The target is the mannose-specific IIA component of a PTS system from Eubacteriales.

Target sequence: MESVFDAAKINQSQPGILLLSHGPYAKALFETMELIYSEVDNVAAFSLEEGDNVEEFYKSFVKAMESYKKGCICLVDLMGGTPCNQLRKYSLVQKKEVYAVLGMNLPMLLSAVELRQETDSLADMAKQLVLDGQEGIMNFNE

Starting antibody Fv, with each chain numbered sequentially: VH: QVQLQESGPGLVKPSETLSLTCTVSGGSYDWSLYTWTWIRQSPGKGLEWIGHILFNRRTSYNPSLKSRLTISIDTSKTQFSLKLSSVTAADTAIYYCVRIRFAKHEDIWGQGTMVTVSS VL: DIQMTQSPSSLSASVGDRVTITCQASQDINNKFNWYQQKPGKAPKLLIYDATKLQTGVPSRFSGSGSGTDFTFTISSLQPEDIATYFCQHNQPGRTAFGGGTKVEIK

Predicted complex (target, then binder):
Amino acid sequence: MESVFDAAKINQSQPGILLLSHGPYAKALFETMELIYSEVDNVAAFSLEEGDNVEEFYKSFVKAMESYKKGCICLVDLMGGTPCNQLRKYSLVQKKEVYAVLGMNLPMLLSAVELRQETDSLADMAKQLVLDGQEGIMNFNE
Amino acid sequence: QVQLQESGPGLVKPSETLSLTCTVSGGSYDWSLYTWTWIRQSPGKGLEWIGHILFNRRTSYNPSLKSRLTISIDTSKTQFSLKLSSVTAADTAIYYCVRIRFAKHEDIWGQGTMVTVSS
Amino acid sequence: DIQMTQSPSSLSASVGDRVTITCQASQDINNKFNWYQQKPGKAPKLLIYDATKLQTGVPSRFSGSGSGTDFTFTISSLQPEDIATYFCQHNQPGRTAFGGGTKVEIK
């Protein structure tokens, strides 16, 4: 399992952003974001590689998710994949509301980094991130 | 060598809209790696971040100005702009446009342009 | 909304003196904090980023320290060319604020 998370560097004045994916996608998005924003606080990435222990993946991202006093927004690669299903498991078993967006992309992550400074509502943030991620997808010929 | 130059009216009447354009010249580079920023400076408030825009038009604004503020970008014209509505004497300042690359801790400042809101 | 409280607003010192400027953030900003120098008639120039790191080409007499809410800028031995106004800045994507500035003069 590839992960990016440092509890000692959390800034509790803002919510966290958690990236969850199959394979290296979450870590790659994190590193790509850092081409624009060096050393951004409160962004974590968890990549479930082939052969990884799913229970360890679950425990790792839950530990990170629960470390943010202002809560967090989760960005997930695919609806219905293992990362998504483990997040759904957390919500159902713990009876906790989770704020998440599926189908994550780089425009969505860049927007999340700035948008969390503008709103305290994770629910509103999730709605806006769907729009921002979709706006970043376009047919080159249109 | 990259250069930024502010342009627009130096005098604006109270209650009207202040409008400035920053023209970016020199060099060929990837606009997506930078934030395109407006900062102003006045005797009473010193340096004040106004806001910035990314190449994909995502903006972040100073909360104190947000309700009156629009920043836009046009990469085809190598320009980004500032509009501040309902100005008062408190908006009199030198306005700077700034290209910032957070990842490399680099910034390039325009020369600044004085904008006076006459009473 | 974040506020940066910088002190003093001005100071006078002799060449060779140690100069200290402080800045306090209204909330914890970790090390997302910079120091700028502005000479008369010029745009501000970044001296120190991430609280403690010197920008390329900045003389070693300049230093910064602190994290969280309390930050300090030091000139170990003031030089005539250091006459300027110095600004602290909190800076991260989506949230940026400057301190009120400190005008440094030579006695």

The structures and binding effects described here may be plausible, but all are computed and none is measured.

We begin with VH L33I/A103L and VL Q27R, a mutant that is a much poorer predicted binder than the starting design. Originally, VH Ala103 in CDR-H3 rests against the target's Ile36, VH Leu33 grazes Leu35 and Ile36, and VL Gln27 grazes Ser13. The mutant has no reliable bound structure. Leucine may be too bulky for the alanine's place, but we cannot single out one replacement of the three.

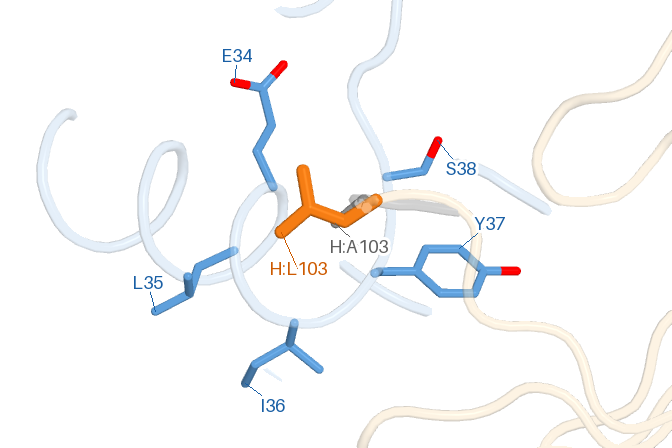
VH A103L beside target residues Glu34 to Ser38, with the old side chain gray, the new one orange and the target blue. In every panel, a dashed line is a polar contact in that particular model; only those that persist from model to model count as bonds in the text.

VL Q92G, on its own, also gives a much poorer predicted binder. This CDR-L3 glutamine hydrogen-bonds to the target's Gln14 and Gln117, and with glycine no convincing complex forms. Glycine both removes the amide and loosens the backbone, and either could be responsible.

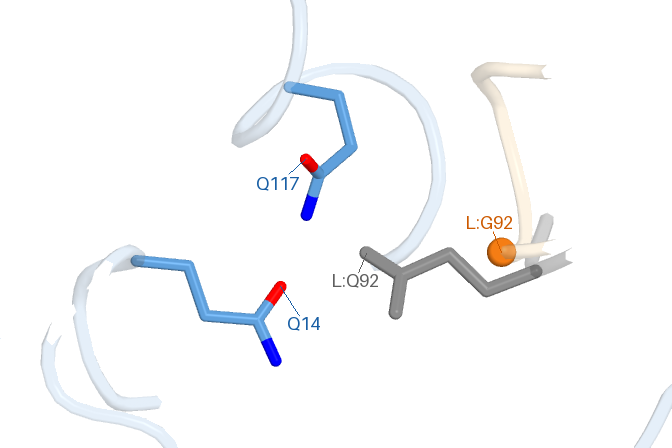
VL Q92G with target Gln14 and Gln117.

With VL K53Y, in CDR-L2, predicted binding is essentially unchanged. The lysine only brushes the target's Glu39 and the tyrosine finds no lasting partner, so the position seems to contribute little. The starting sequence remains the working design.

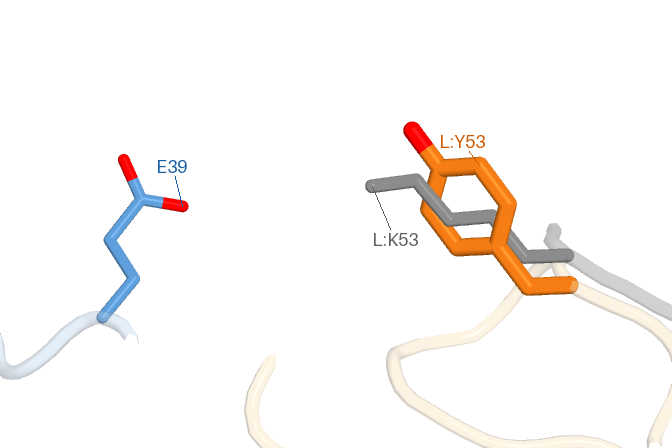
VL K53Y near target Glu39.

Next is VH S60D, a far poorer predicted binder. The serine, in CDR-H2, hydrogen-bonds to the target's Glu114, whereas the mutant cannot be placed on the target with any certainty. Aspartate probably trades a hydrogen-bond donor for a negative charge that repels Glu114 and nearby Glu118.

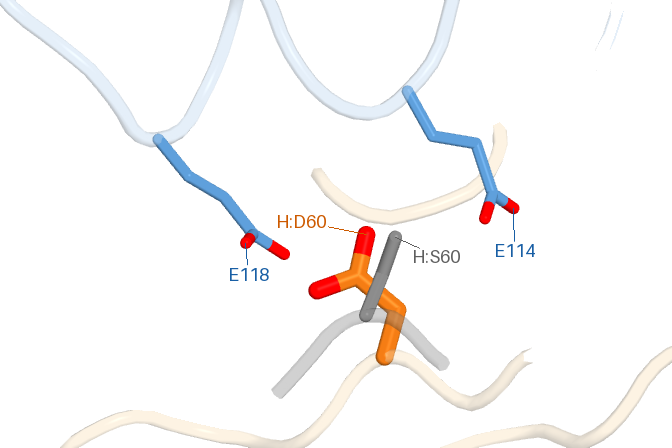
VH S60D with target Glu114 and Glu118.

Combining VH S60D with VL Q27M/I29P again yields a much poorer predicted binder. The original CDR-L1 residues, Gln27 and Ile29, make only glancing contact with the target's Ser13 and Asn11, and once more no dependable complex emerges. The aspartate alone does this, so we learn little about the VL replacements, except that they do not rescue it.

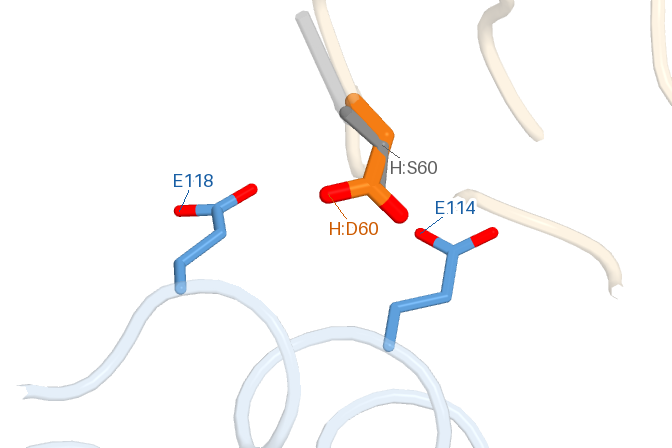
VH S60D, from the triple mutant, with target Glu114 and Glu118.

Now take VH N56F, which is a better predicted binder. The asparagine in CDR-H2 has no steady partner, but the phenylalanine lies against Pro107 and Leu110 on a target helix. Covering this nonpolar patch with a ring likely explains the gain, which comes even though VL Asn30 loses its packing against the target's Asn11. This mutant becomes the working design.

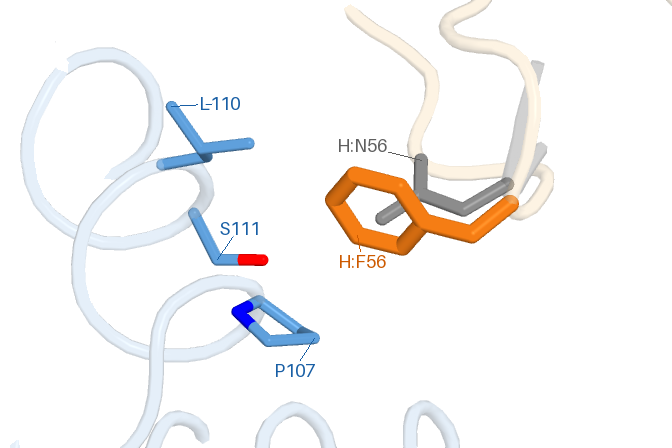
VH N56F with target Pro107, Leu110 and Ser111.

Adding VH S32A/L33F and VL P93L makes a poorer predicted binder than the working design. VH Ala32 skims the target's Ile36 just as serine does, and VH Phe33 packs more fully than leucine against Leu35 and Ile36. But VL Leu93 keeps only Tyr37 and Val113 of the proline's target partners, dropping Glu114. The VH Ser60 hydrogen bond to Glu114, the VH Lys66 salt bridge to Glu118 and the VH Ala103 contact with Leu35 also disappear. The larger side chains may shift the antibody enough to cost more than they add.

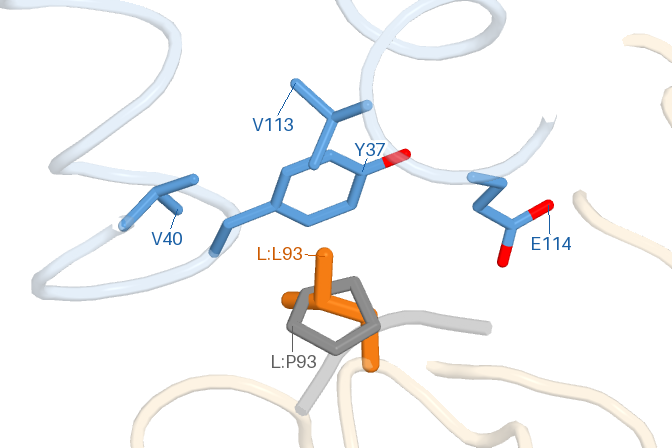
VL P93L with target Tyr37, Val40, Val113 and Glu114.

The mutant carrying VH L54F/R58L and VL R95N is likewise a poorer predicted binder. VH Phe54 gains packing against the target's Tyr37 and Leu110, and CDR-H3 picks up contacts too. However, VH Leu58, though it touches Leu110 and Ser111, cannot make the arginine's salt bridge to Glu118. VL Asn95 still touches Gln117 but loses the hydrogen bond, and VH Phe56 leaves its patch. Giving up two arginines on an acidic target is a plausible cost, though it is not tested separately.

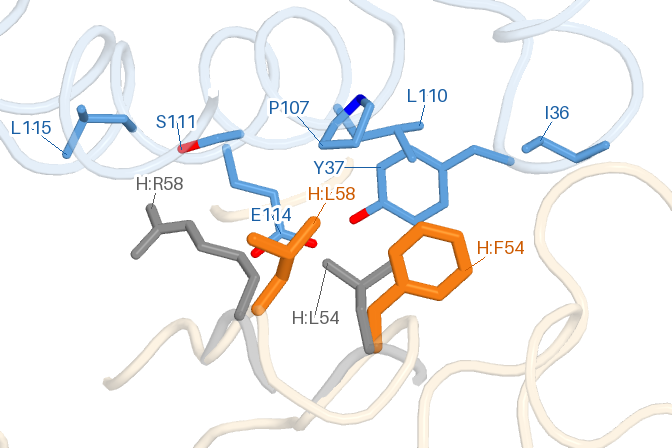
VH L54F/R58L with target residues including Tyr37, Leu110, Ser111, Glu114 and Leu115.

What about VH S60K? It is a much poorer predicted binder. In the working design the serine hydrogen-bonds to both Glu114 and Glu118 of the target, while lysine merely leans on Glu118, with no salt bridge. VH Arg58 gains a salt bridge to the target's Asp132, but VH Phe56 loses Pro107 and VH Phe102 loses Tyr37. Since both charges fare badly here, the site appears to need a short, neutral donor.

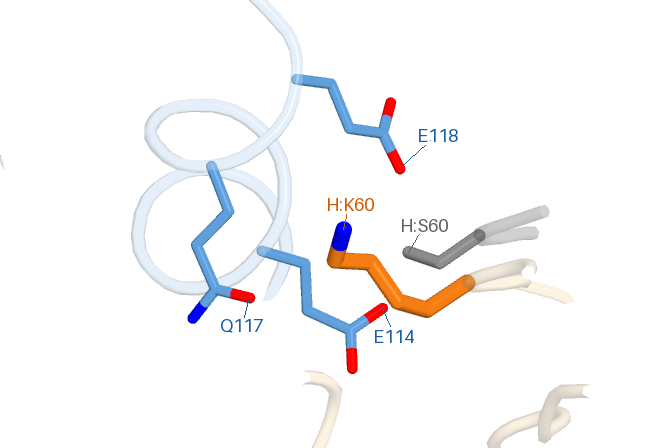
VH S60K with target Glu114, Gln117 and Glu118.

From VH F56Y/R57E with VL Q27Y we get a poorer predicted binder. VH Tyr56 keeps the phenylalanine's contacts with the target's Pro107 and Leu110, VH position 57 has no steady contact before or after, and VL Tyr27 sits more firmly on Ser13 than glutamine does. Elsewhere, VH Ala103 lets go of Leu35 and Ile36. The contacts at the replaced positions do not explain the decline, although the charge reversal may be unwelcome on this acidic protein.

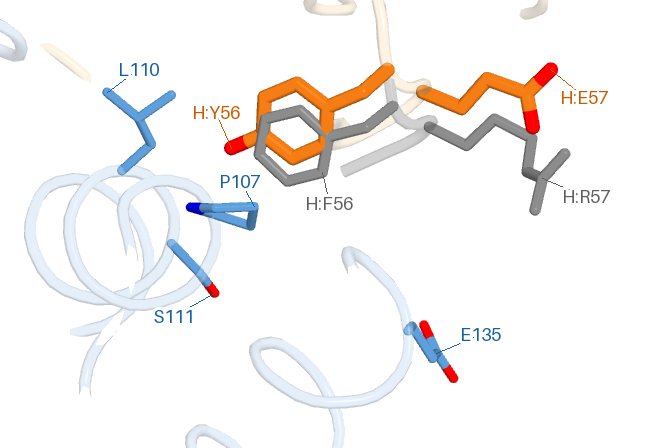
VH F56Y/R57E with target Pro107, Leu110, Ser111 and Glu135.

We turn to VH F102R/D107A with VL N31K, and this is a better predicted binder. In CDR-H3, Arg102 preserves the phenylalanine's packing against the target's Tyr37 and adds a hydrogen bond to Ser38. Its VH neighbors engage the target's backbone, Arg101 at Ile36 and Ala103 at Tyr37, and VH Leu33 settles against Ile36. In exchange, VH Phe56 loses Pro107, VH Ser60 loses Glu118 and VH Ala103 loses Leu35.

Neither VH position 107 nor VL position 31 holds a steady contact before or after. Still, all three replacements make the antibody more positive, which may suit the target, so the credit stays shared. All three join VH N56F in the working design.

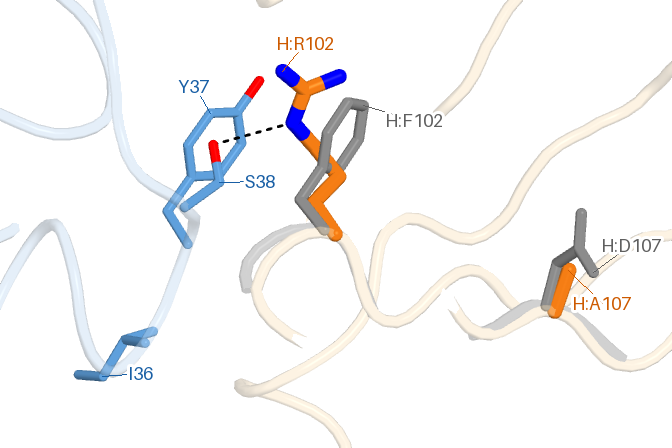
VH F102R/D107A with target Ile36, Tyr37 and Ser38.

The reversion VH R102F, together with VL N30R/K32Y, produces a far poorer predicted binder. VH Phe102 keeps the target's Tyr37 but not Ser38, and the neighboring backbone bonds to Ile36 and Tyr37 vanish. In CDR-L1, Asn30 and Lys32 hydrogen-bond to the target's backbone at Ala8 and Glu39. Their replacements give up those bonds, and both engage Asp41, Arg30 by a salt bridge and Tyr32 by a hydrogen bond. VL Lys31 even gains a salt bridge to Glu39. This suggests that the backbone bonds are worth more than the new charge pairs.

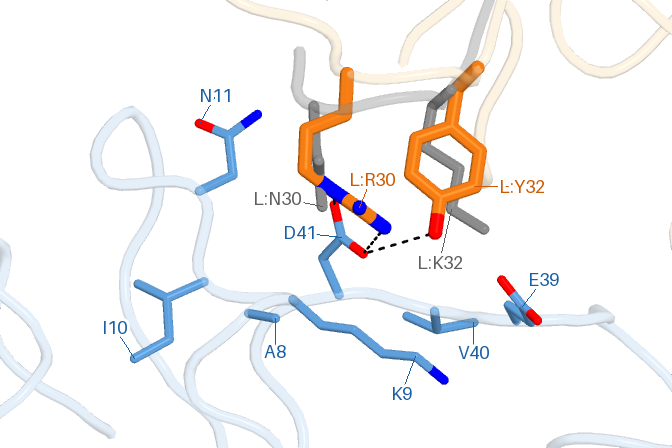
VL N30R/K32Y with target residues Ala8 to Asn11 and Glu39 to Asp41.

VL Q92N is neither a better nor a poorer predicted binder, and we do not keep it. In the current working design, the glutamine only grazes the target's Asn11, Gln14 and Gln117, and asparagine still grazes Asn11 and Gln117. Set beside the earlier glycine mutant, this hints that the position needs a side chain but tolerates a shorter amide.

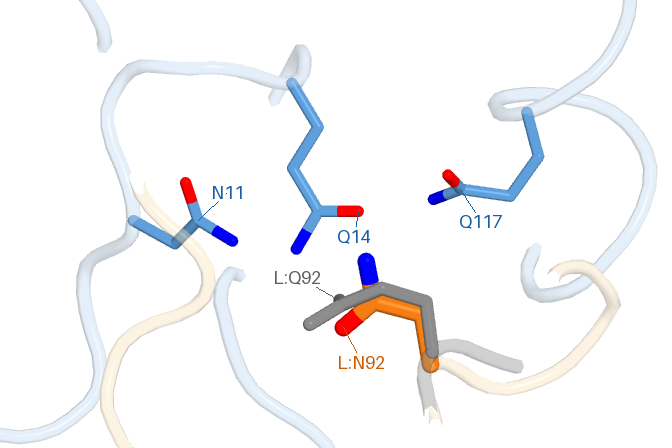
VL Q92N with target Asn11, Gln14 and Gln117.

With VH S32Q/R101K and VL P93V, the antibody is a much poorer predicted binder. VH Gln32 loses the serine's light touch on the target's Ile36. VH Arg101 hydrogen-bonds to the backbone of both Leu35 and Ile36, but lysine reaches only Ile36. VL Val93 retains the proline's contacts with Tyr37, Val40 and Val113 and adds Glu114, while VL Asn30 loses its bond to Ala8. These changes seem modest for so large a drop, and proline's rigidity may matter in a way that contacts do not show.

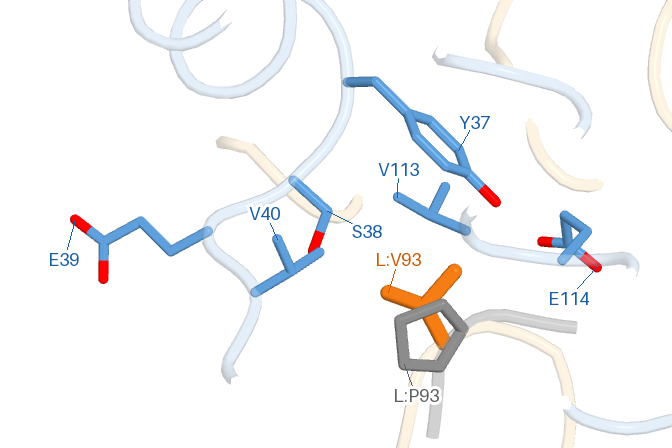
VL P93V with target residues Tyr37 to Val40, Val113 and Glu114.

The VL Q27N mutant is about as good a predicted binder as the working design, which stays as it is. The shorter amide only skims the target's Ser13, where glutamine packs against it. VL Asp28 gains a hydrogen bond to the backbone of Gln12, while VH Arg101 loses both its backbone bonds. That loss comes at no evident net cost, so we should be wary of treating any one such bond as essential.

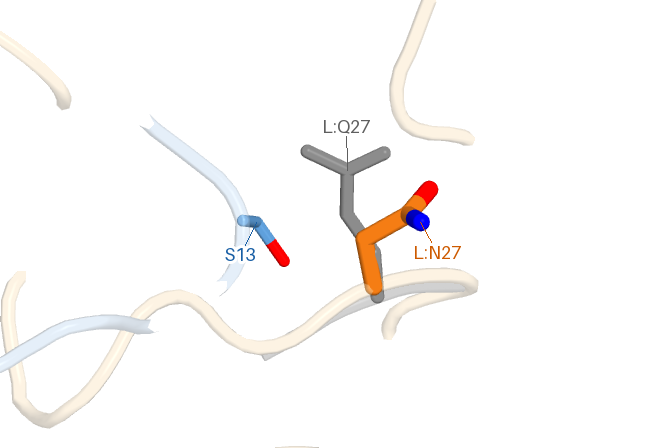
VL Q27N beside target Ser13.

VH S60L gives a poorer predicted binder. Leucine presses against the target's Glu114 and Glu118 but cannot replace the serine's hydrogen bond to Glu114. VL Gly94 gains a hydrogen bond to Tyr37, and VL Pro93 loses Val113. Acidic, basic and nonpolar replacements all do worse than serine, presumably because its small hydroxyl fits beside these carboxylates.

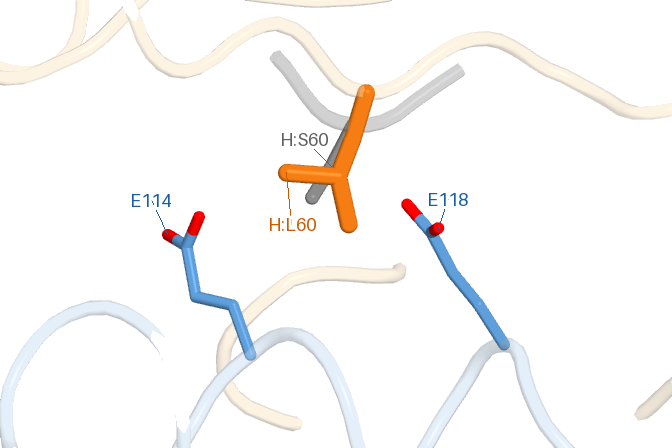
VH S60L with target Glu114 and Glu118.

The best design overall therefore carries VH N56F/F102R/D107A and VL N31K. It is a far better predicted binder than the starting design, and its interface is modelled with confidence.

Its sequence is: VH: QVQLQESGPGLVKPSETLSLTCTVSGGSYDWSLYTWTWIRQSPGKGLEWIGHILFFRRTSYNPSLKSRLTISIDTSKTQFSLKLSSVTAADTAIYYCVRIRRAKHEAIWGQGTMVTVSS VL: DIQMTQSPSSLSASVGDRVTITCQASQDINKKFNWYQQKPGKAPKLLIYDATKLQTGVPSRFSGSGSGTDFTFTISSLQPEDIATYFCQHNQPGRTAFGGGTKVEIK

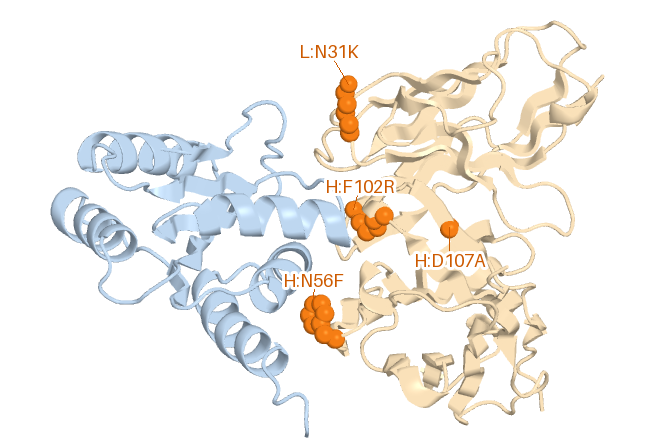
The whole final complex, with the target pale blue, the antibody pale orange and the side chains that differ from the start as orange spheres.

So what does this target want? Along its helix from Pro107 to Glu118, the predictions favor an aromatic ring at VH 56 to cover Leu110, and hydrogen-bond donors and positive charge facing Glu114 and Glu118. Those come from VH His52, VH Arg58 and above all the small, neutral VH Ser60, with VL Arg95 holding neighboring Gln117.

Along the target's stretch from Leu35 to Asp41, the predictions favor packing combined with hydrogen bonds, many of them to the backbone. VH Arg101, Arg102 and the small Ala103 supply these in CDR-H3, VL Asn30 and Lys32 do so in CDR-L1, and VL Pro93 rests against Tyr37, Val40 and Val113. Most of these preferences come from combined replacements and are correspondingly less certain.

The predictions argue against charge or bulk at VH 60, glycine at VL 92 and, more tentatively, extra negative charge or larger nonpolar side chains that displace existing polar contacts. Positive charge appears helpful only where it leaves the fit intact.